# Antibody variants against an HxlR-family regulator

The target is a DNA-binding transcriptional regulator of the HxlR family: MRKPVETATRVCPVEVATAVLGGAWKLTIVKHLLEKPYRYGQLCRALPLAPPRSLTRQLRELEEDGIVRREVYAEVPPKVEYSLTPLGDSLAPIVDQINAWGKSYPQ

The starting antibody Fv, numbered sequentially along each chain: VH: QVQLVQSGAEVKKPGASVKVSCKASGYNLILTEIHWVRQAPGQGLEWMGRISPYRGYTKYAPRLQDRVTMTRDTSTSTVYMELSSLRSEDTAVYYCAREEFGIRLKFNYWGQGTTVTVSS VL: DVVMTQSPLSLPVTLGQPASISCKSSQSLTYEGGVNKLNWFQQRPGQSPRRLIYESSKRESGVPDRFSGSGSGTDFTLKISRVEAEDVGVYYCMQGFYTNPTFGQGTRLEIK

The predicted pose of the binder on its target:
Amino acid sequence: MRKPVETATRVCPVEVATAVLGGAWKLTIVKHLLEKPYRYGQLCRALPLAPPRSLTRQLRELEEDGIVRREVYAEVPPKVEYSLTPLGDSLAPIVDQINAWGKSYPQ
Amino acid sequence: QVQLVQSGAEVKKPGASVKVSCKASGYNLILTEIHWVRQAPGQGLEWMGRISPYRGYTKYAPRLQDRVTMTRDTSTSTVYMELSSLRSEDTAVYYCAREEFGIRLKFNYWGQGTTVTVSS
Amino acid sequence: DVVMTQSPLSLPVTLGQPASISCKSSQSLTYEGGVNKLNWFQQRPGQSPRRLIYESSKRESGVPDRFSGSGSGTDFTLKISRVEAEDVGVYYCMQGFYTNPTFGQGTRLEIK
Repeated sequence: MRKPVETATRVCPVEVATAVLGGAWKLTIVKHLLEKPYRYGQLCRALPLAPPRSLTRQLRELEEDGIVRREVYAEVPPKVEYSLTPLGDSLAPIVDQINAWGKSYPQ
Repeated sequence: QVQLVQSGAEVKKPGASVKVSCKASGYNLILTEIHWVRQAPGQGLEWMGRISPYRGYTKYAPRLQDRVTMTRDTSTSTVYMELSSLRSEDTAVYYCAREEFGIRLKFNYWGQGTTVTVSS
Repeated sequence: DVVMTQSPLSLPVTLGQPASISCKSSQSLTYEGGVNKLNWFQQRPGQSPRRLIYESSKRESGVPDRFSGSGSGTDFTLKISRVEAEDVGVYYCMQGFYTNPTFGQGTRLEIK
């Protein structure tokens, strides 16, 4: 896990969640990966407003925090996919509630 | 402390099935993948497959995919491996192993092993 | 499938002497940032395997410092600086980079 997450474990559970999931794109990445595995280019197209460097960094942070799995298939050429770990899958009800709240937000 | 405790030894005839259990304690089962690895007498380790306990997703070694089924019961913190159409070459010690959080395929906890003997 | 090849397969060693085991993979195991997804396991007679080394060179908690791992890409080495009687057993490398993990054939370490 990343150091900000480790530090948050000494404070409170809400701070753990914000340390793990904080960032402009992390919850949206998780939402897409709850539906199916994605290659990097597919994620870029699903999140067109995310700058490529930000998307790459947030994927790496999610992987480091145990939420996202990066899998490499021994094919020619190699296939690389992003998917959720079991811990990442456990976010499904949370992401559903966050999405529902966002739909109700005044526009 | 993390523990993986497996069911006892089994003797089976060719053509039968065997179902081995692996009970997890000391952590929340749904948060990690469980793998199955077997070892025939005097042979090396062979990966059989894995189960992701939260949704029950499985991935099997291609050599075994037609005969192996992995399931879980989250209420009892137990995963199962069932191998059907048993042959003499399936005689082995069967292990469950847990991945460490955040490090893919890092097997830091192993069950004690279950001996399965297939003989006529 | 990624093939893991160990050498030697049998390793008789005199007590107190060093031992070295080689593992070669058919494809690179280096993850972005230089992390090598290679594990070493020890299986003592009659016991379950236990991990000694992960990420090619990191020692598992409780593993004596006489065990060390090195290597990158496709070539990896496990070394025991001074072999003790408790080190008897079979040593396996395992790649954890590709989706289907694969083991080396094992190296049986015995005392001469």

Nothing here is measured: all structures and effects on binding are computed predictions.

## Variant 1

Problem: What does light-chain Y31->L/Y98->W, in CDR-L1 and CDR-L3, do to the starting design?

Solution: It is predicted to destabilize the complex, so the start remains the incumbent, the best design so far. Light-chain Y31 hydrogen-bonds to target E63 and lies against target R70, while light-chain Y98 rests on target V72 and A74. Leucine cannot make that bond and tryptophan may be too bulky, but the variant has no reliable pose to confirm either idea.

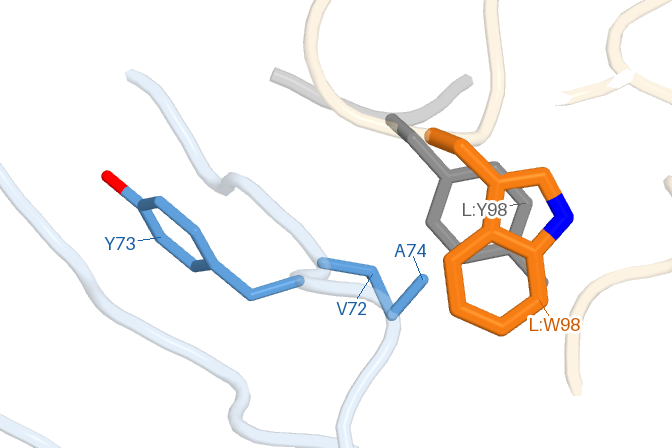
Light-chain Y98->W beside target V72, Y73 and A74, with the old side chain gray, the new one orange and target residues blue. These views use one predicted model apiece and draw its polar contacts as dashes; the description keeps to bonds found in a majority of the models.

## Variant 2

Problem: How does heavy-chain R104->Q (CDR-H3) / light-chain F97->V (CDR-L3) fare?

Solution: Predicted stability is about unchanged, and the incumbent stays. Glutamine gives up a salt bridge to target E71 but replaces a like-charge encounter with target R69 by a hydrogen bond, perhaps an even trade. The small valine loses most of phenylalanine's contact with target V72.

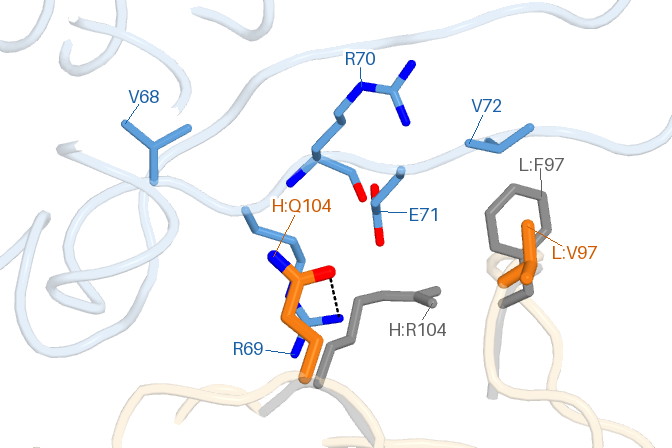
Heavy-chain R104->Q / light-chain F97->V near target R69, E71 and V72.

## Variant 3

Problem: What follows from heavy-chain Y54->R (CDR-H2) / light-chain Y31->F?

Solution: Destabilization is predicted, and the pair is dropped. Heavy-chain Y54 normally lies against target D89 and S90, where a flexible arginine may fit less well than a ring. Phenylalanine lacks the hydroxyl that bonds to target E63. The new contacts are too uncertain to separate these possibilities.

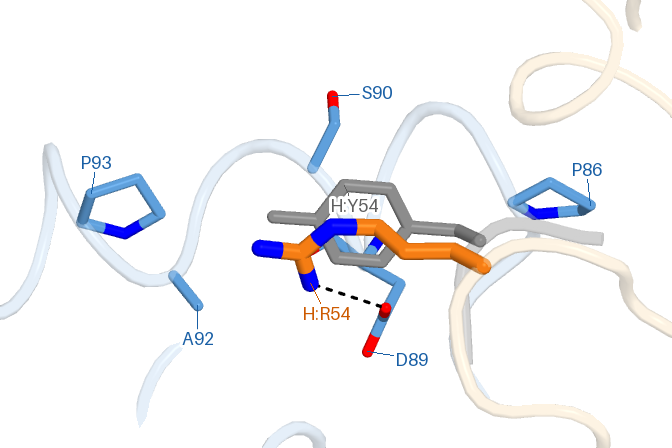
Heavy-chain Y54->R near target P86, D89, S90 and P93.

## Variant 4

Problem: What is the effect of light-chain Q27->N/T99->E, in CDR-L1 and CDR-L3?

Solution: The complex is predicted to be about as stable as before, so neither substitution is kept. Light-chain position 27 only grazes target A74 either way. Glutamate loses threonine's hydrogen bond to target E71 but keeps the backbone hydrogen bond with target V72 and the packing against target Y73, suggesting that the lost bond is dispensable.

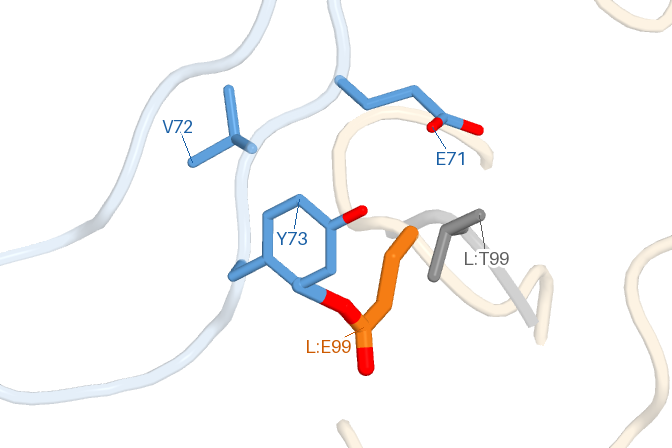
Light-chain T99->E beside target E71, V72 and Y73.

## Variant 5

Problem: How does heavy-chain R104->E / light-chain Y31->Q compare with the incumbent?

Solution: This pair is predicted to destabilize the complex and is set aside. No dependable pose emerges. Glutamate could repel target E71, the arginine's salt-bridge partner, and glutamine may not reproduce tyrosine's fit against target E63 and R70.

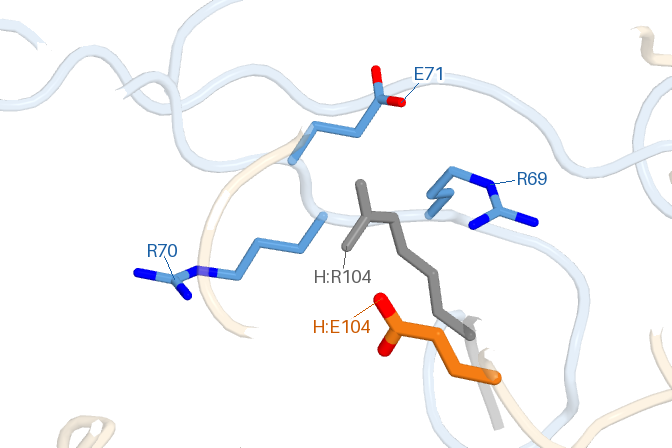
Heavy-chain R104->E beside target R69, R70 and E71.

## Variant 6

Problem: What happens with heavy-chain L31->T/E33->D in CDR-H1?

Solution: Predicted stability holds roughly level, leaving the incumbent in place. Threonine largely loses leucine's packing against target L87, while the shorter acid still forms a salt bridge with target R69 and touches target P86. Elsewhere, light-chain T99 loses its bond to target E71. New packing of heavy-chain R50 against target R69, and of light-chain Y98 against target Y73, may compensate.

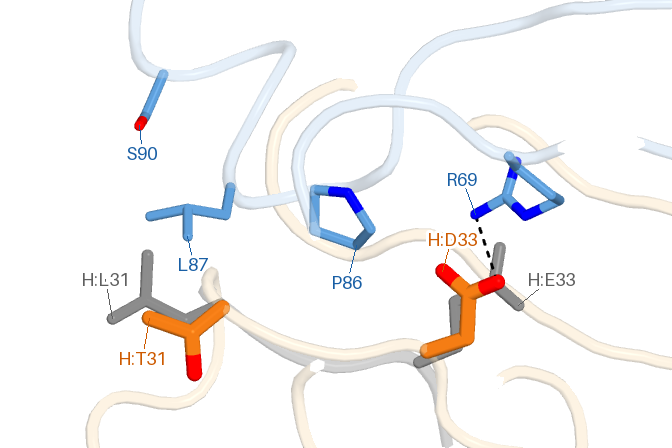
Heavy-chain L31->T/E33->D near target R69, P86, L87 and S90.

## Variant 7

Problem: What comes of heavy-chain Y54->M / light-chain Y98->L?

Solution: The prediction is a destabilized complex, so both tyrosines stay. The variant cannot be placed with confidence. Its side chains are hydrophobic but not flat, so they may cover target D89, S90, V72 and A74 less well than the rings do.

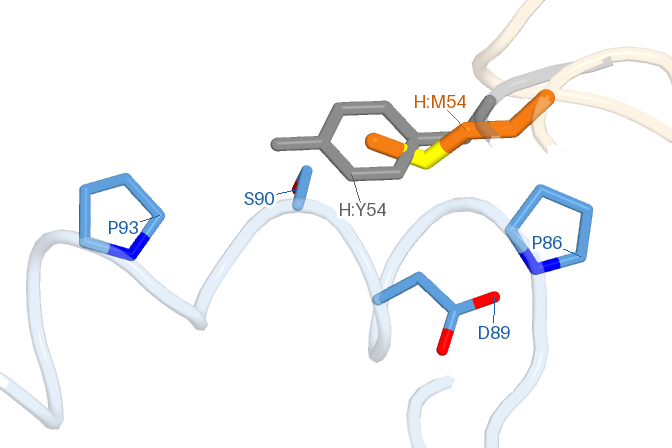
Heavy-chain Y54->M near target P86, D89, S90 and P93.

## Variant 8

Problem: How does the complex respond to heavy-chain T32->Y (CDR-H1) / light-chain T99->V?

Solution: The pair is predicted to stabilize the complex, and this variant becomes the incumbent. Valine, shaped like threonine but nonpolar, packs against target E71 instead of hydrogen-bonding to it, and retains the contacts with target V72 and Y73. Heavy-chain position 32 only brushes target P86 before and after. The contacts hint at valine, but neither substitution is tested alone.

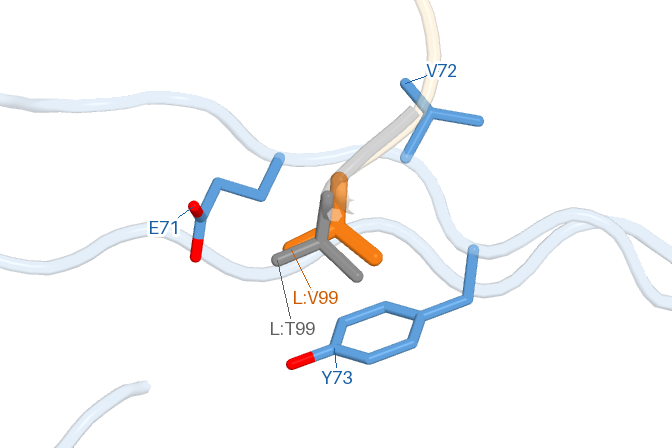
Light-chain T99->V beside target E71, V72 and Y73.

## Variant 9

Problem: What does heavy-chain L31->I / light-chain Y98->V do?

Solution: It is predicted to destabilize the complex greatly and is discarded. In the incumbent, heavy-chain L31 meets target L87, and light-chain Y98 spans target V72, Y73 and A74. Valine is probably too short for that span, and isoleucine's branching may fit differently, though no trustworthy structure shows this.

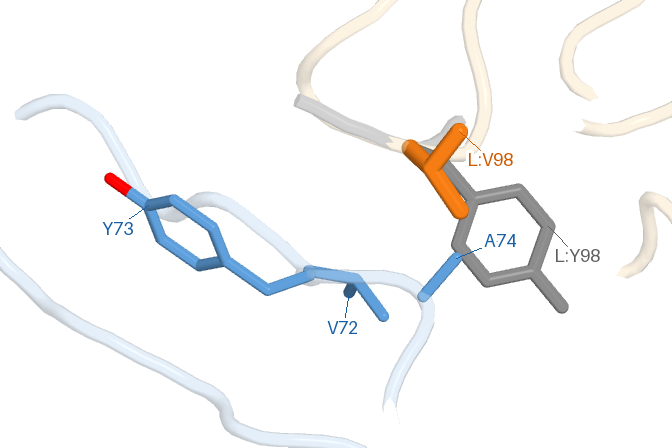
Light-chain Y98->V beside target V72, Y73 and A74.

## Variant 10

Problem: Where does heavy-chain R50->D/Y54->V, both in CDR-H2, lead?

Solution: Strong destabilization is predicted, and the incumbent stands. Aspartate would put a negative charge where arginine forms a salt bridge with target E71, while valine offers target D89 and S90 less surface. Both explanations are inferences, since the variant's pose is unresolved.

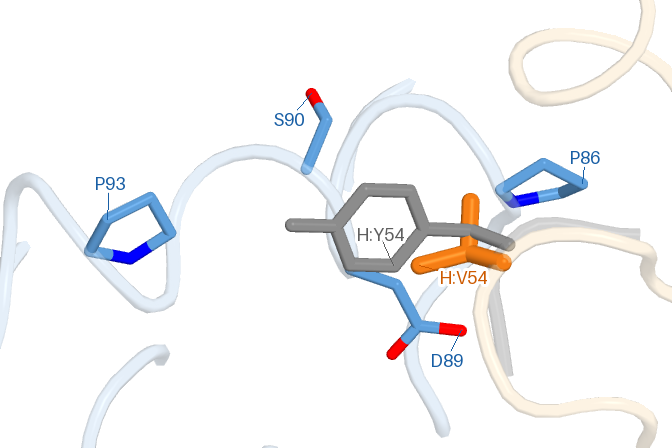
Heavy-chain Y54->V near target P86, D89, S90 and P93.

## Variant 11

Problem: How do two histidines, heavy-chain Y54->H / light-chain V99->H, perform?

Solution: They are predicted to destabilize the complex and are not retained. Heavy-chain H54 still meets target D89 and S90, and light-chain H99 preserves the contacts with target E71, V72 and Y73. The contacts do not explain this result.

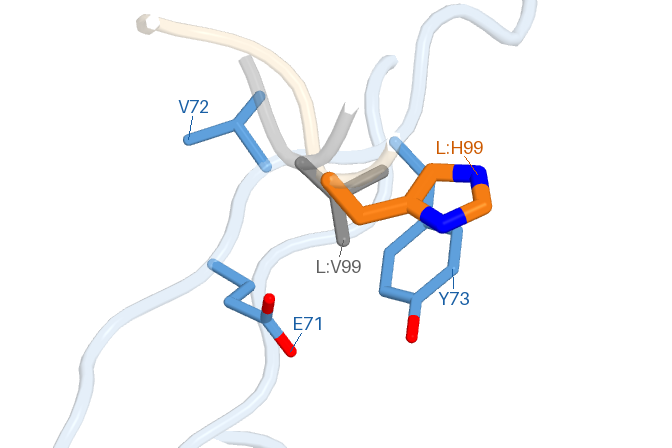
Light-chain V99->H beside target E71, V72 and Y73.

## Variant 12

Problem: What results from heavy-chain Y54->F / light-chain V99->P?

Solution: The modelled complex is sharply destabilized, so the incumbent continues. Proline lacks an amide hydrogen and constrains the loop, which could break the backbone bond with target V72. Phenylalanine removes a hydroxyl from the ring beside target D89 and S90. With no credible pose, either could matter.

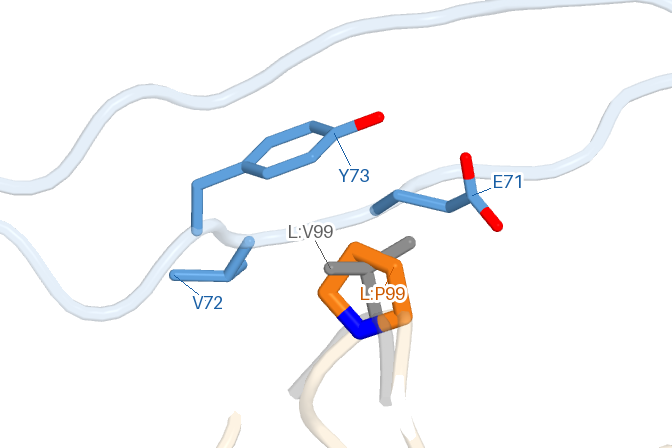
Light-chain V99->P beside target E71, V72 and Y73.

## Variant 13

Problem: What about heavy-chain I30->L/G102->R, in CDR-H1 and CDR-H3?

Solution: Stabilization is predicted, and both substitutions carry forward. Glycine hardly reaches target E64, whereas the long arginine lies against target M1, D65 and G66. Heavy-chain position 30 stays at the fringe of target P86. The added packing is a plausible cause, although the pairing leaves this unproven.

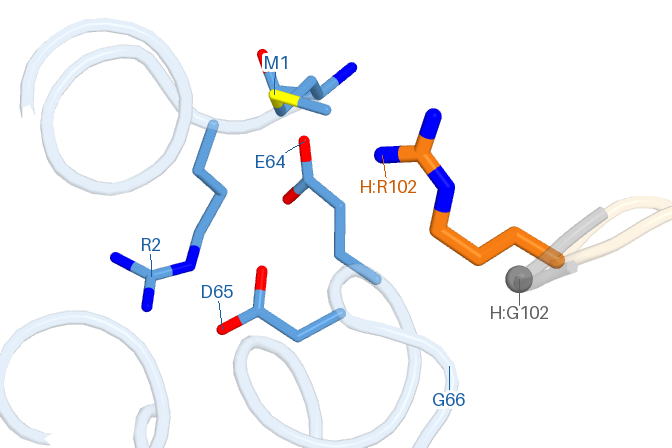
Heavy-chain G102->R near target M1, E64, D65 and G66.

## Variant 14

Problem: How does heavy-chain R50->W/Y54->Q turn out?

Solution: It is predicted to destabilize the complex severely and is rejected. Tryptophan only skims target R69 and E71, removing a like-charge encounter but also a salt bridge. Glutamine touches target P86 and D89, losing tyrosine's contact with target S90. These losses may outweigh any relief from repulsion.

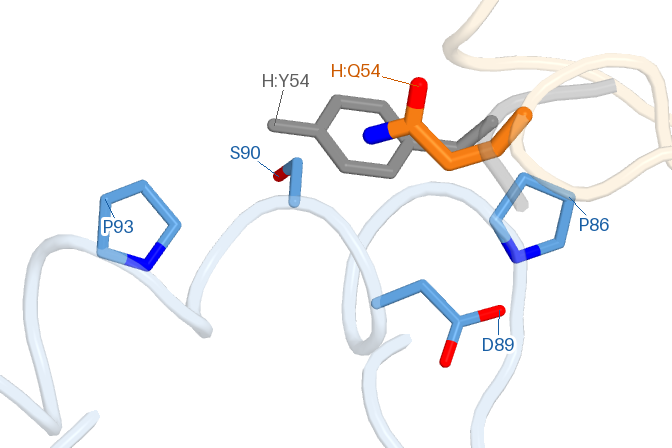
Heavy-chain Y54->Q near target P86, D89, S90 and P93.

## Variant 15

Problem: What is the effect of heavy-chain Y57->K (CDR-H2) / light-chain F97->Y?

Solution: Together they are predicted to stabilize the complex, and both are kept. Where the heavy-chain tyrosine scarcely reaches target D89, lysine forms a salt bridge with it and hydrogen-bonds to the backbone of target L84. Light-chain Y97 rests on target V72 as phenylalanine does. The new polar contacts could explain the gain, though lysine is not tested alone.

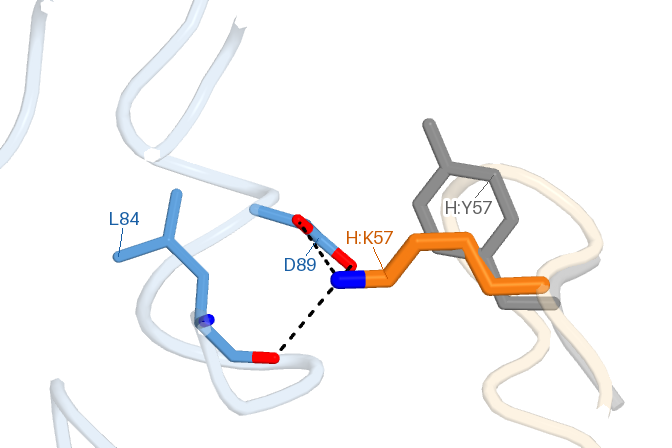
Heavy-chain Y57->K beside target L84 and D89.

## The resulting design and what the target wants

Variant 15 is the best overall, carrying heavy-chain I30->L/T32->Y/Y57->K/G102->R and light-chain F97->Y/T99->V. Its complex is predicted to be far more stable than the starting one, with moderate confidence in the modelled interface.

Its sequence: VH: QVQLVQSGAEVKKPGASVKVSCKASGYNLLLYEIHWVRQAPGQGLEWMGRISPYRGKTKYAPRLQDRVTMTRDTSTSTVYMELSSLRSEDTAVYYCAREEFRIRLKFNYWGQGTTVTVSS VL: DVVMTQSPLSLPVTLGQPASISCKSSQSLTYEGGVNKLNWFQQRPGQSPRRLIYESSKRESGVPDRFSGSGSGTDFTLKISRVEAEDVGVYYCMQGYYVNPTFGQGTRLEIK

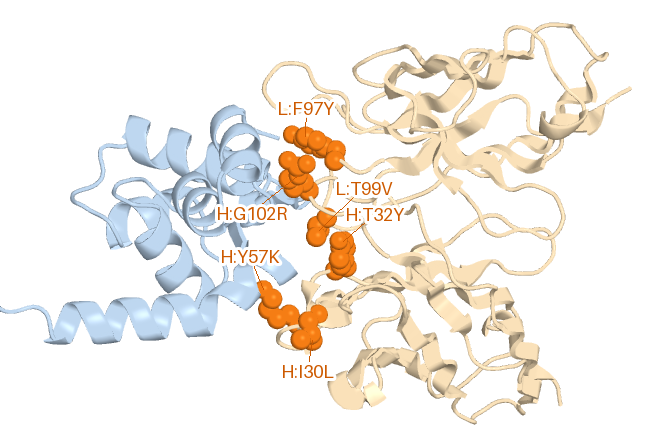
The whole final complex, with the target pale blue, the binder pale orange and side chains that differ from the start as orange spheres.

The predictions favor complementary charges: heavy-chain R50 facing target E71, heavy-chain R55 and K57 facing target D89, an acid at heavy-chain 33 facing target R69, and light-chain E32 facing target R60. They also favor heavy-chain R102 reaching target M1, D65 and G66, with hydrophobic heavy-chain L31 and F101 covering target L87.

Along the target strand from E71 to Y73, the preferred design has aromatic rings at light-chain 97 and 98, and a compact valine at light-chain 99 that keeps the backbone bond. On the target's helices, it has tyrosines at light-chain 31 and heavy-chain 54.

Because substitutions always come in pairs, individual blame is tentative. Still, the predictions argue against histidine or proline at light-chain 99, glutamate at heavy-chain 104, and replacing heavy-chain R50 or Y54 or light-chain Y31 or Y98.